# Fitting a nanobody to the helices and loops of a DUF5615 protein

A surface that mixes methionine, threonine and exposed backbone poses two chemical problems at once. Its nonpolar atoms gain from being covered, while its polar groups need new hydrogen-bond partners when water is pushed away. The site considered here, on a bacterial DUF5615 domain-containing protein, spreads that mixture over helices and loops, and the binder is a nanobody.

Target sequence: MRLLIDMNLSPKWADFLEGAGYEATHWSKLGAPDATDPELMTFATSHGYVIITHDLFGAILAATQGMGPSVVQVRADDLDPAAIGPQIVAALHQAGQALTEGALVTVDPARSRITLLPINREISGNANAHTGELPASFNED

Starting nanobody: QLQLVESGGGLVQAGGSMRLSCAASRNVRFAIMGWHRQAPGKQRELVAKIGEYVIIYADSVKGRFTISRDNTKNTVYLQMNSLKVEDTAVYYCAAIPATTFQLYWGQGTQVTVSS

Predicted structure:
């Protein structure tokens, strides 16, 4: 899968994720720094990217009924790859098939939790969501 | 103002085949195109989508349905083989054009699979 990193995350994320074996590009290499969420999502949809972002995309994705891009939503206070990178990689590994099929994946490192919501049908809140756990420490992988 | 027009629906016996077509009113070469269906009393669900680099199927149709596109005709197809009564639904063409993030719908075509 191809990863597109939103402007609300550091460009360091692209290097970190490439070091973990993913194709990753930061939006700053591709488009305007003030691009709107619809512009980012249109680009990602057209080019087959999974978006990694801090923003809340849930309502927009629900409206597409699975026609939009897969999204990994990062919910953390510290967004540095050194702080949460291993947990994001673990989430990508666990959710890889679902992200290929169309999903919103929410990662909460503070709670060691991942929530996976398939978006290939009408979304009725969390009716179809799956909750999993992330590794507690990247040093113990 | 993208318009989508489905065709090819109708009545078919279980185990049979049917091909749906969706003609777009303008160029959709780089759009995400797809098929959804809505069975009686059910929510509308994604059946298949096709983009420049991505083809996705619902698990219930994998191996039986094939989505394809002909960009010279601005048309997307759904080949449905080994049809089951459970496939009975209104089938809708859907599109997100590359230039905007806006979902467009066709009017739907009825597919009825009889036992």
């Amino acid at each position: 899968m191809r990863l597109l990193i939103d402007m609300n995350l550091s460009p360091k994320w692209a290097d970190f994720l490439e070091g973990a074996g993913y194709e990753a590009t930061h939006w700053s290499k591709l488009g305007a720094p003030d691009a709107t969420d619809p512009e980012l999502m249109t680009f990602a949809t057209s080019h087959g990217y999974v978006i990694i972002t801090h923003d809340l995309f849930g309502a927009i994705l629900a409206a597409t009924q699975g026609m939009g891009p897969s999204v990994v939503q990062v919910r953390a206070d510290d967004l540095d790859p050194a702080a949460i990178g291993p947990q994001i990689v673990a989430a990508l590994h666990q959710a890889g098939q679902a992200l290929t099929e169309g999903a919103l994946v929410t990662v909460d490192p503070a709670r060691s939790r991942i929530t996976l919501l398939p978006i290939n049908r009408e979304i009725s809140g969390n009716a179809n969501a799956h909750t999993g756990e992330l590794p507690a420490s990247f040093n113990e992988d | 103002q993208l318009q989508l027009v489905e065709s090819g629906g109708g009545l078919v016996q279980a185990g049979g085949s049917m091909r749906l077509s969706c003609a777009a009113s303008r160029n959709v070469r780089f759009a995400i195109m797809g098929w959804h269906r809505q069975a009686p009393g059910k929510q509308r669900e994604l059946v298949a989508k096709i983009g420049e680099y991505v083809i996705i199927y619902a698990d219930s149709v994998k191996g039986r349905f094939t989505i394809s596109r002909d960009n010279t005709k601005n048309t997307v197809y759904l080949q449905m083989n080994s049809l089951k009564v459970e496939d009975t639904a209104v089938y809708y063409c859907a599109a997100i054009p590359a230039t905007t993030f806006q979902l467009y719908w066709g009017q739907g075509t009825q597919v009825t699979v009889s036992s």

All structures and rankings here are computed predictions of binding, based on how a model rates the interface, and none is a measurement. Residues are numbered sequentially along each chain, without an antibody numbering scheme.

In the starting complex, the target's M67 lies against the nanobody's H36, K49, A94, I96 and L103. The nanobody's CDR3 loop also reaches the target's helices, CDR2 sits by target H47 and G48, and the framework meets target N120 and E122. Each design is compared with the template, meaning the best design so far.

## Design 1: K49Q + A98Q

In CDR2, K49 hydrogen-bonds to the backbone of target G66 and G68 and rests against M67, while A98 in CDR3 only grazes target T42. With glutamine at both positions, the design ranks far worse and has no reliably predicted pose. Glutamine is shorter than lysine and uncharged, so it may fail to hold those backbone groups, although the added bulk at 98 could also be responsible.

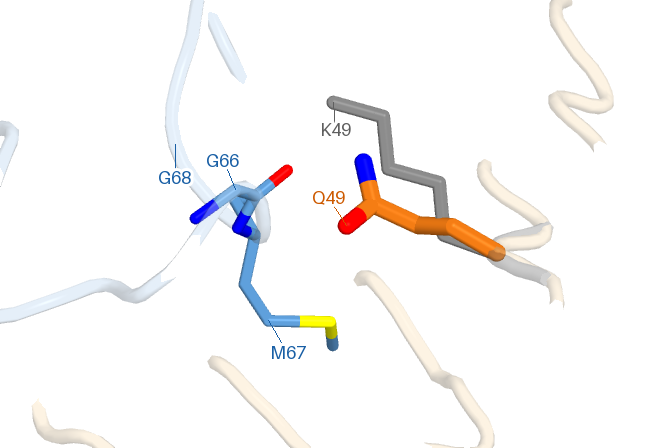
K49Q is laid onto the template's pose beside target G66, M67 and G68, with the old side chain gray, the new one orange and the target's residues blue. Dashes in these pictures mark polar contacts in a single prediction; the text goes by what most predictions agree on, which may be fewer bonds.

## Design 2: F101N

The ring of F101 in CDR3 covers a helical patch formed by target P38, M41, T42, I60 and T64. Asparagine in its place ranks far worse, and the nanobody can no longer be placed with confidence. A small polar amide probably cannot replace a broad ring on so much nonpolar surface.

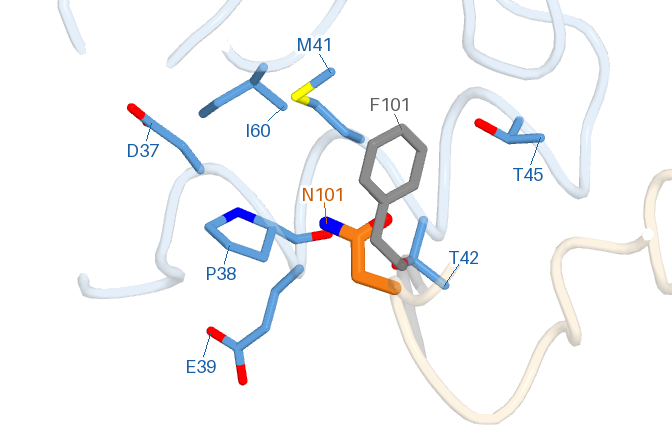
F101N is shown on the template's pose among target residues including P38, M41, T42 and I60.

## Design 3: A94Y

At the base of CDR3, the methyl group of A94 touches target M67. Tyrosine here ranks far worse and leaves the pose uncertain. The likely cause is crowding, since other nanobody side chains already surround the methionine.

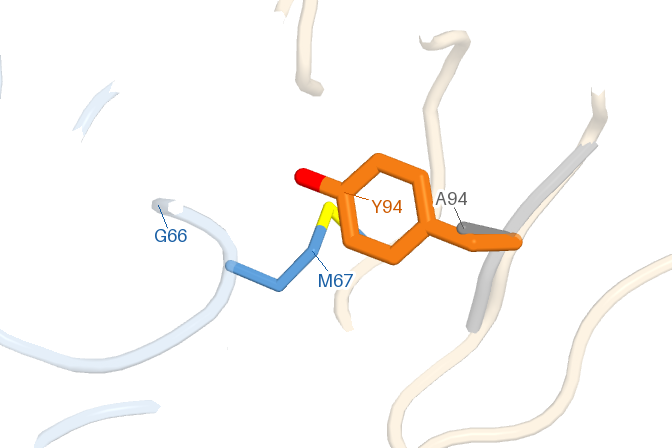
A94Y is laid onto the template's pose next to target G66 and M67.

## Design 4: I96Y + T99H

Both mutations lie in CDR3, where I96 contacts target T64 and M67 and T99 has no consistent partner. The pair ranks far worse, with no dependable pose to inspect. Suspicion falls on the large ring at a packed position, but this design cannot separate its effect from the histidine's.

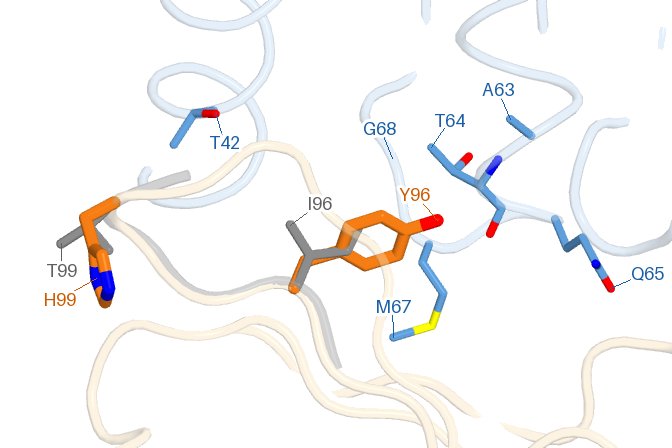
I96Y + T99H appears on the template's pose near target T42, T64 and M67.

## Design 5: I96N

Here I96 alone changes, putting asparagine beside target T64 and M67. The result ranks far worse and yields no trustworthy pose. Because the two side chains are fairly close in size, polarity is the likelier problem: burying an amide costs its hydrogen bonds to water, and methionine offers little in return.

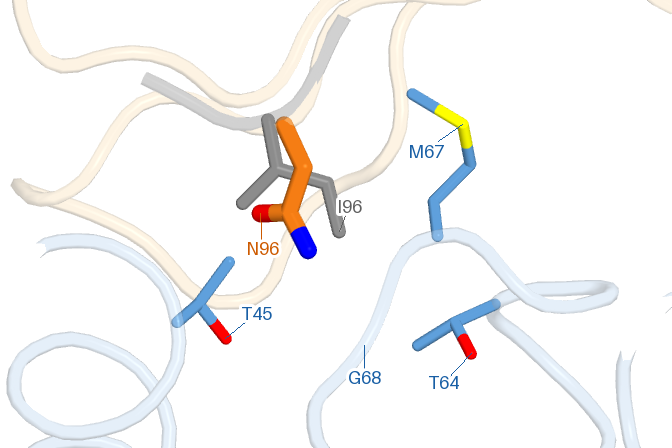
I96N is drawn on the template's pose with target T45, T64, M67 and G68.

## Design 6: A94V

Valine adds two methyl groups to A94, the nanobody's small contact with target M67. This design ranks worse, though by less than the tyrosine version, and its pose is also uncertain. Together the two suggest a tight space in which the penalty grows with side-chain size. The starting nanobody is still the template.

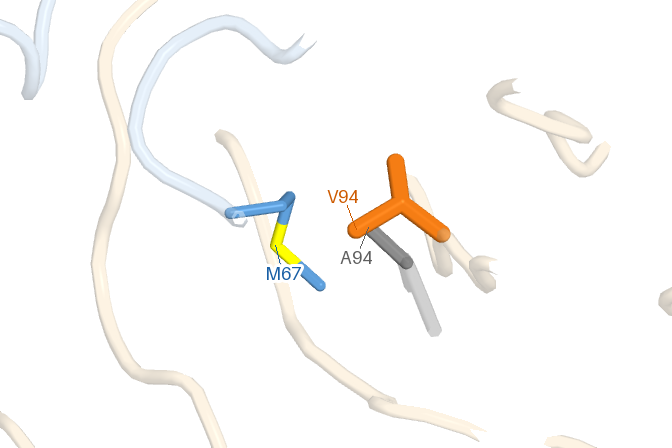
A94V is shown beside target M67.

## Design 7: Y53D

Y53 in CDR2 leans against target H47. With aspartate there, the design ranks better and becomes the template. D53 keeps the contact with H47, adds a hydrogen bond to it, and forms a backbone-to-backbone hydrogen bond with target S46. Its neighbor E52 gains its own backbone bond to S46 and settles against S46 and H47. A short hydrogen-bond acceptor suits histidine, and it appears to let this stretch of CDR2 lie closer to the helix.

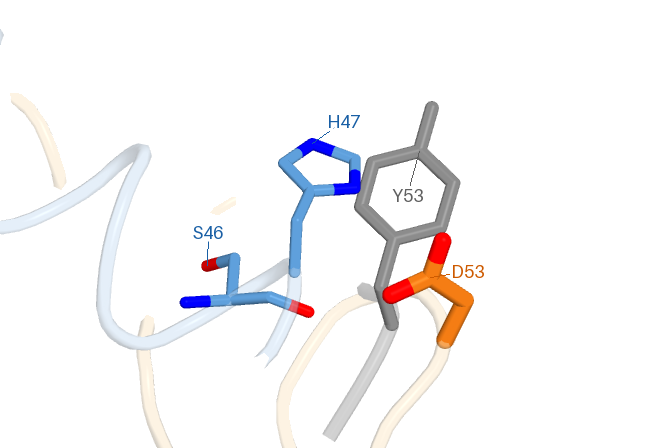
Y53D is shown by target S46 and H47, with the earlier nanobody laid onto the new pose.

## Design 8: I96Y

Tyrosine again replaces I96 at target T64 and M67, now alone and on the template carrying D53. It ranks worse, but a pose is predicted. Y96 touches target M41 and T64 and no longer M67, while the nanobody's F101 loses M41. Elsewhere, nanobody V54 leaves target G48, and Q43 loses its hydrogen bond to the backbone of target E122.

There are gains too: nanobody I32 reaches target S46 and M67, and E52 hydrogen-bonds to target H47. New contacts therefore need not mean a better interface. The ring seems to fit poorly beside M67 and to intrude on the patch that F101 covers.

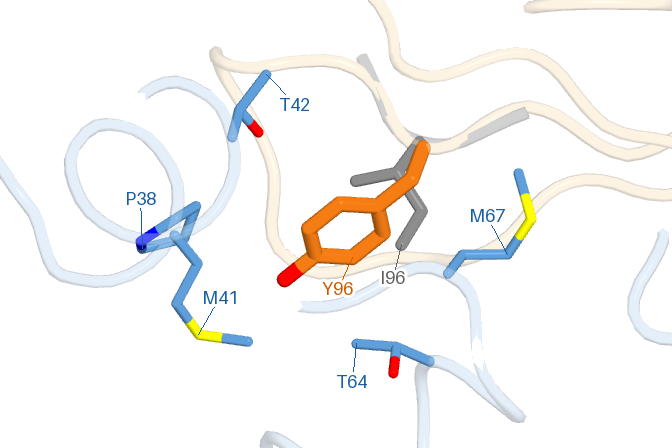
I96Y is shown near target M41, T64 and M67, with the earlier nanobody laid onto the new pose.

## Design 9: E52H

E52 in CDR2 lies against target S46 and H47, with its backbone bonded to that of S46. Histidine at this position ranks worse. H52 makes the same contacts, so they do not explain the drop. Losing a negative charge near target H47 is one possibility.

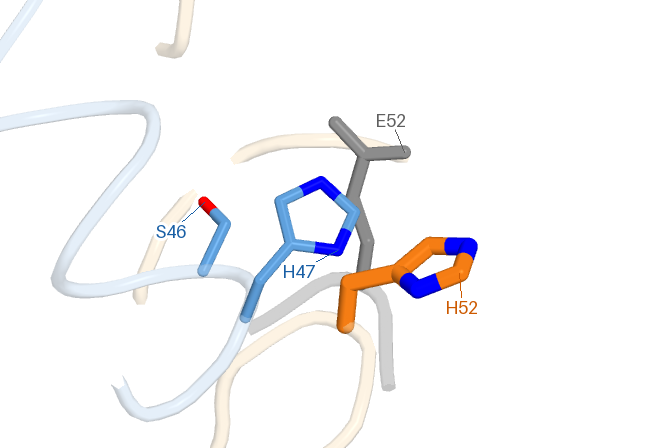
E52H is drawn with target S46 and H47.

## Design 10: V54A

Further along CDR2, V54 touches target H47 and G48. Trimming it to alanine gives a design that ranks better, and the template now carries Y53D + V54A. A54 gives up G48, keeps H47 and gains a backbone hydrogen bond with target S46. Removing valine's branches probably lets the main chain approach closely enough to make that bond.

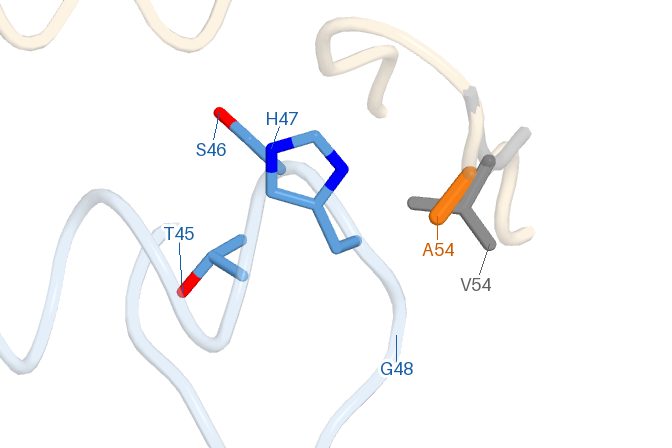
V54A appears alongside target T45, S46, H47 and G48.

## Design 11: M33I + G34F

M33 and G34 in CDR1 make only glancing contact with target M67. Changed to isoleucine and phenylalanine, they give a design that ranks far worse and lacks a well-defined pose. A light contact need not mean spare room: a ring in place of glycine may crowd M67 or disturb the nanobody's own packing. The share due to M33I is unknown.

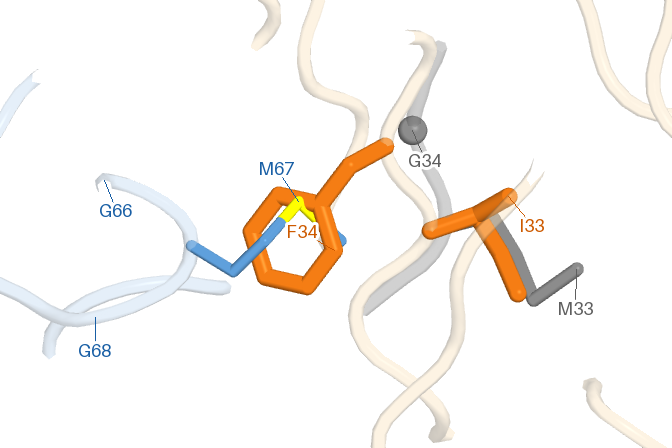
M33I + G34F is laid onto the template's pose by target G66, M67 and G68.

## Design 12: G34H + A98Y

This pair enlarges G34, which brushes target M67, and A98, which brushes target T42. It too ranks far worse, and no convincing pose emerges. Both designs that put a ring at 34 fare badly, as do both that enlarge 98. That is consistent with limited room at either position, but neither is ever changed alone.

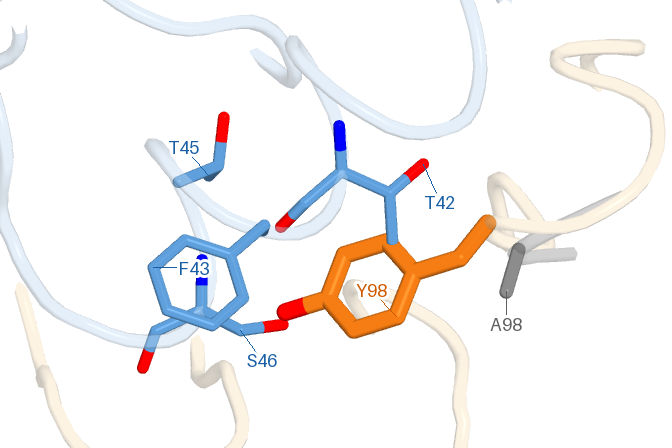
A98Y is shown on the template's pose with target T42, F43, T45 and S46.

## Design 13: I96L

Leucine keeps the size and nonpolar character of I96, beside target T64 and M67, but moves its branch point. The design ranks about the same, so the template keeps isoleucine. L96 touches the same target residues, which suggests that either aliphatic shape fits.

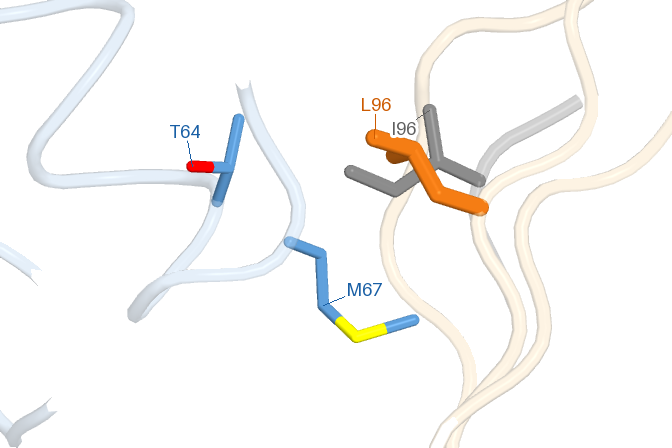
I96L is drawn beside target T64 and M67.

## Design 14: I96L + P97L

Leucine again replaces I96 at target T64 and M67, and also replaces the adjacent P97, which has no lasting target contact. The combination ranks better, and both mutations enter the template. L96 retains T64 and M67, while L97 finds no steady partner. Farther away, nanobody D59 comes against target E101, a like charge, and Q43 loses its hydrogen bond to the backbone of target E122.

Since I96L alone is neutral on the same template, the gain points to P97L, by itself or together with L96. The contacts do not account for it. Removing proline's backbone constraint may let CDR3 adopt a more suitable shape.

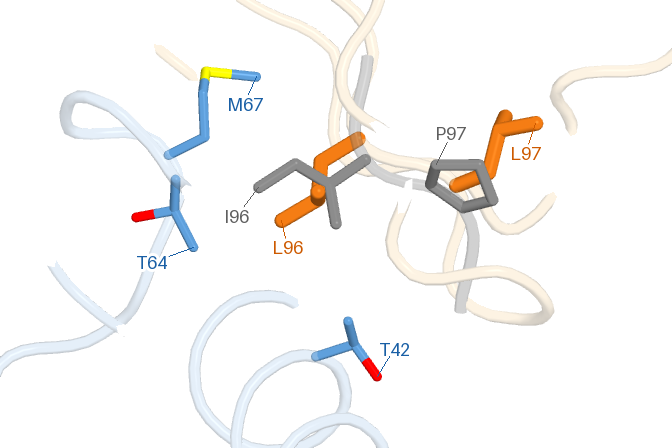
I96L + P97L is shown with target T42, T64 and M67.

## Design 15: L96K

L96 sits against target T64 and M67, and lysine brings a positive charge to that spot. The design ranks far worse, its pose is unresolved, and the template keeps leucine. As with asparagine, the probable cost is stripping water from a polar group without supplying a partner.

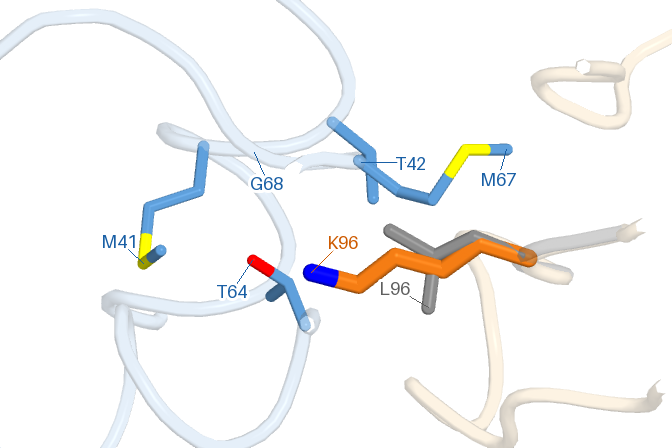
L96K is laid onto the template's pose near target M41, T64 and M67.

## The best-ranked design

Design 14, carrying Y53D + V54A + I96L + P97L, is the best of the series. It ranks far better than the starting nanobody, and its interface is predicted with confidence.

Its sequence: QLQLVESGGGLVQAGGSMRLSCAASRNVRFAIMGWHRQAPGKQRELVAKIGEDAIIYADSVKGRFTISRDNTKNTVYLQMNSLKVEDTAVYYCAALLATTFQLYWGQGTQVTVSS

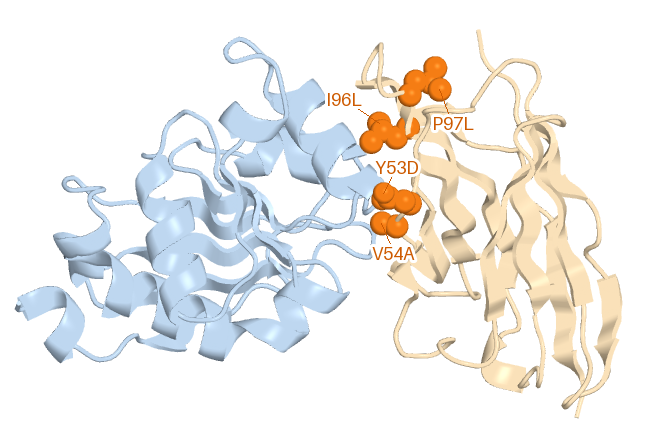
The whole complex is shown with the target pale blue, the nanobody pale orange and the side chains of Y53D, V54A, I96L and P97L as orange spheres.

## What this target wants from a binder

The predictions favor close nonpolar packing around target M67 and on the neighboring helices. On the nanobody, that means a small residue at 94, leucine or isoleucine at 96, and a large hydrophobic side chain such as phenylalanine at 101. With L96 in place, they prefer leucine to proline at 97.

Around that core, they favor hydrogen bonds to the target's backbone. In CDR2, E52, D53 and the small A54 all bond through their main chain to target S46, and D53 also bonds to H47. The best design retains K49 against the backbone of target G66 and G68, though lysine's role is not isolated, along with framework bonds to target N120 and E122 from residues that are never varied.

The predictions argue against bulk at 94, a polar, charged or aromatic residue at 96, a small polar residue at 101, and histidine at 52. Enlarging G34 or A98 also looks risky, although that evidence comes only from paired mutations.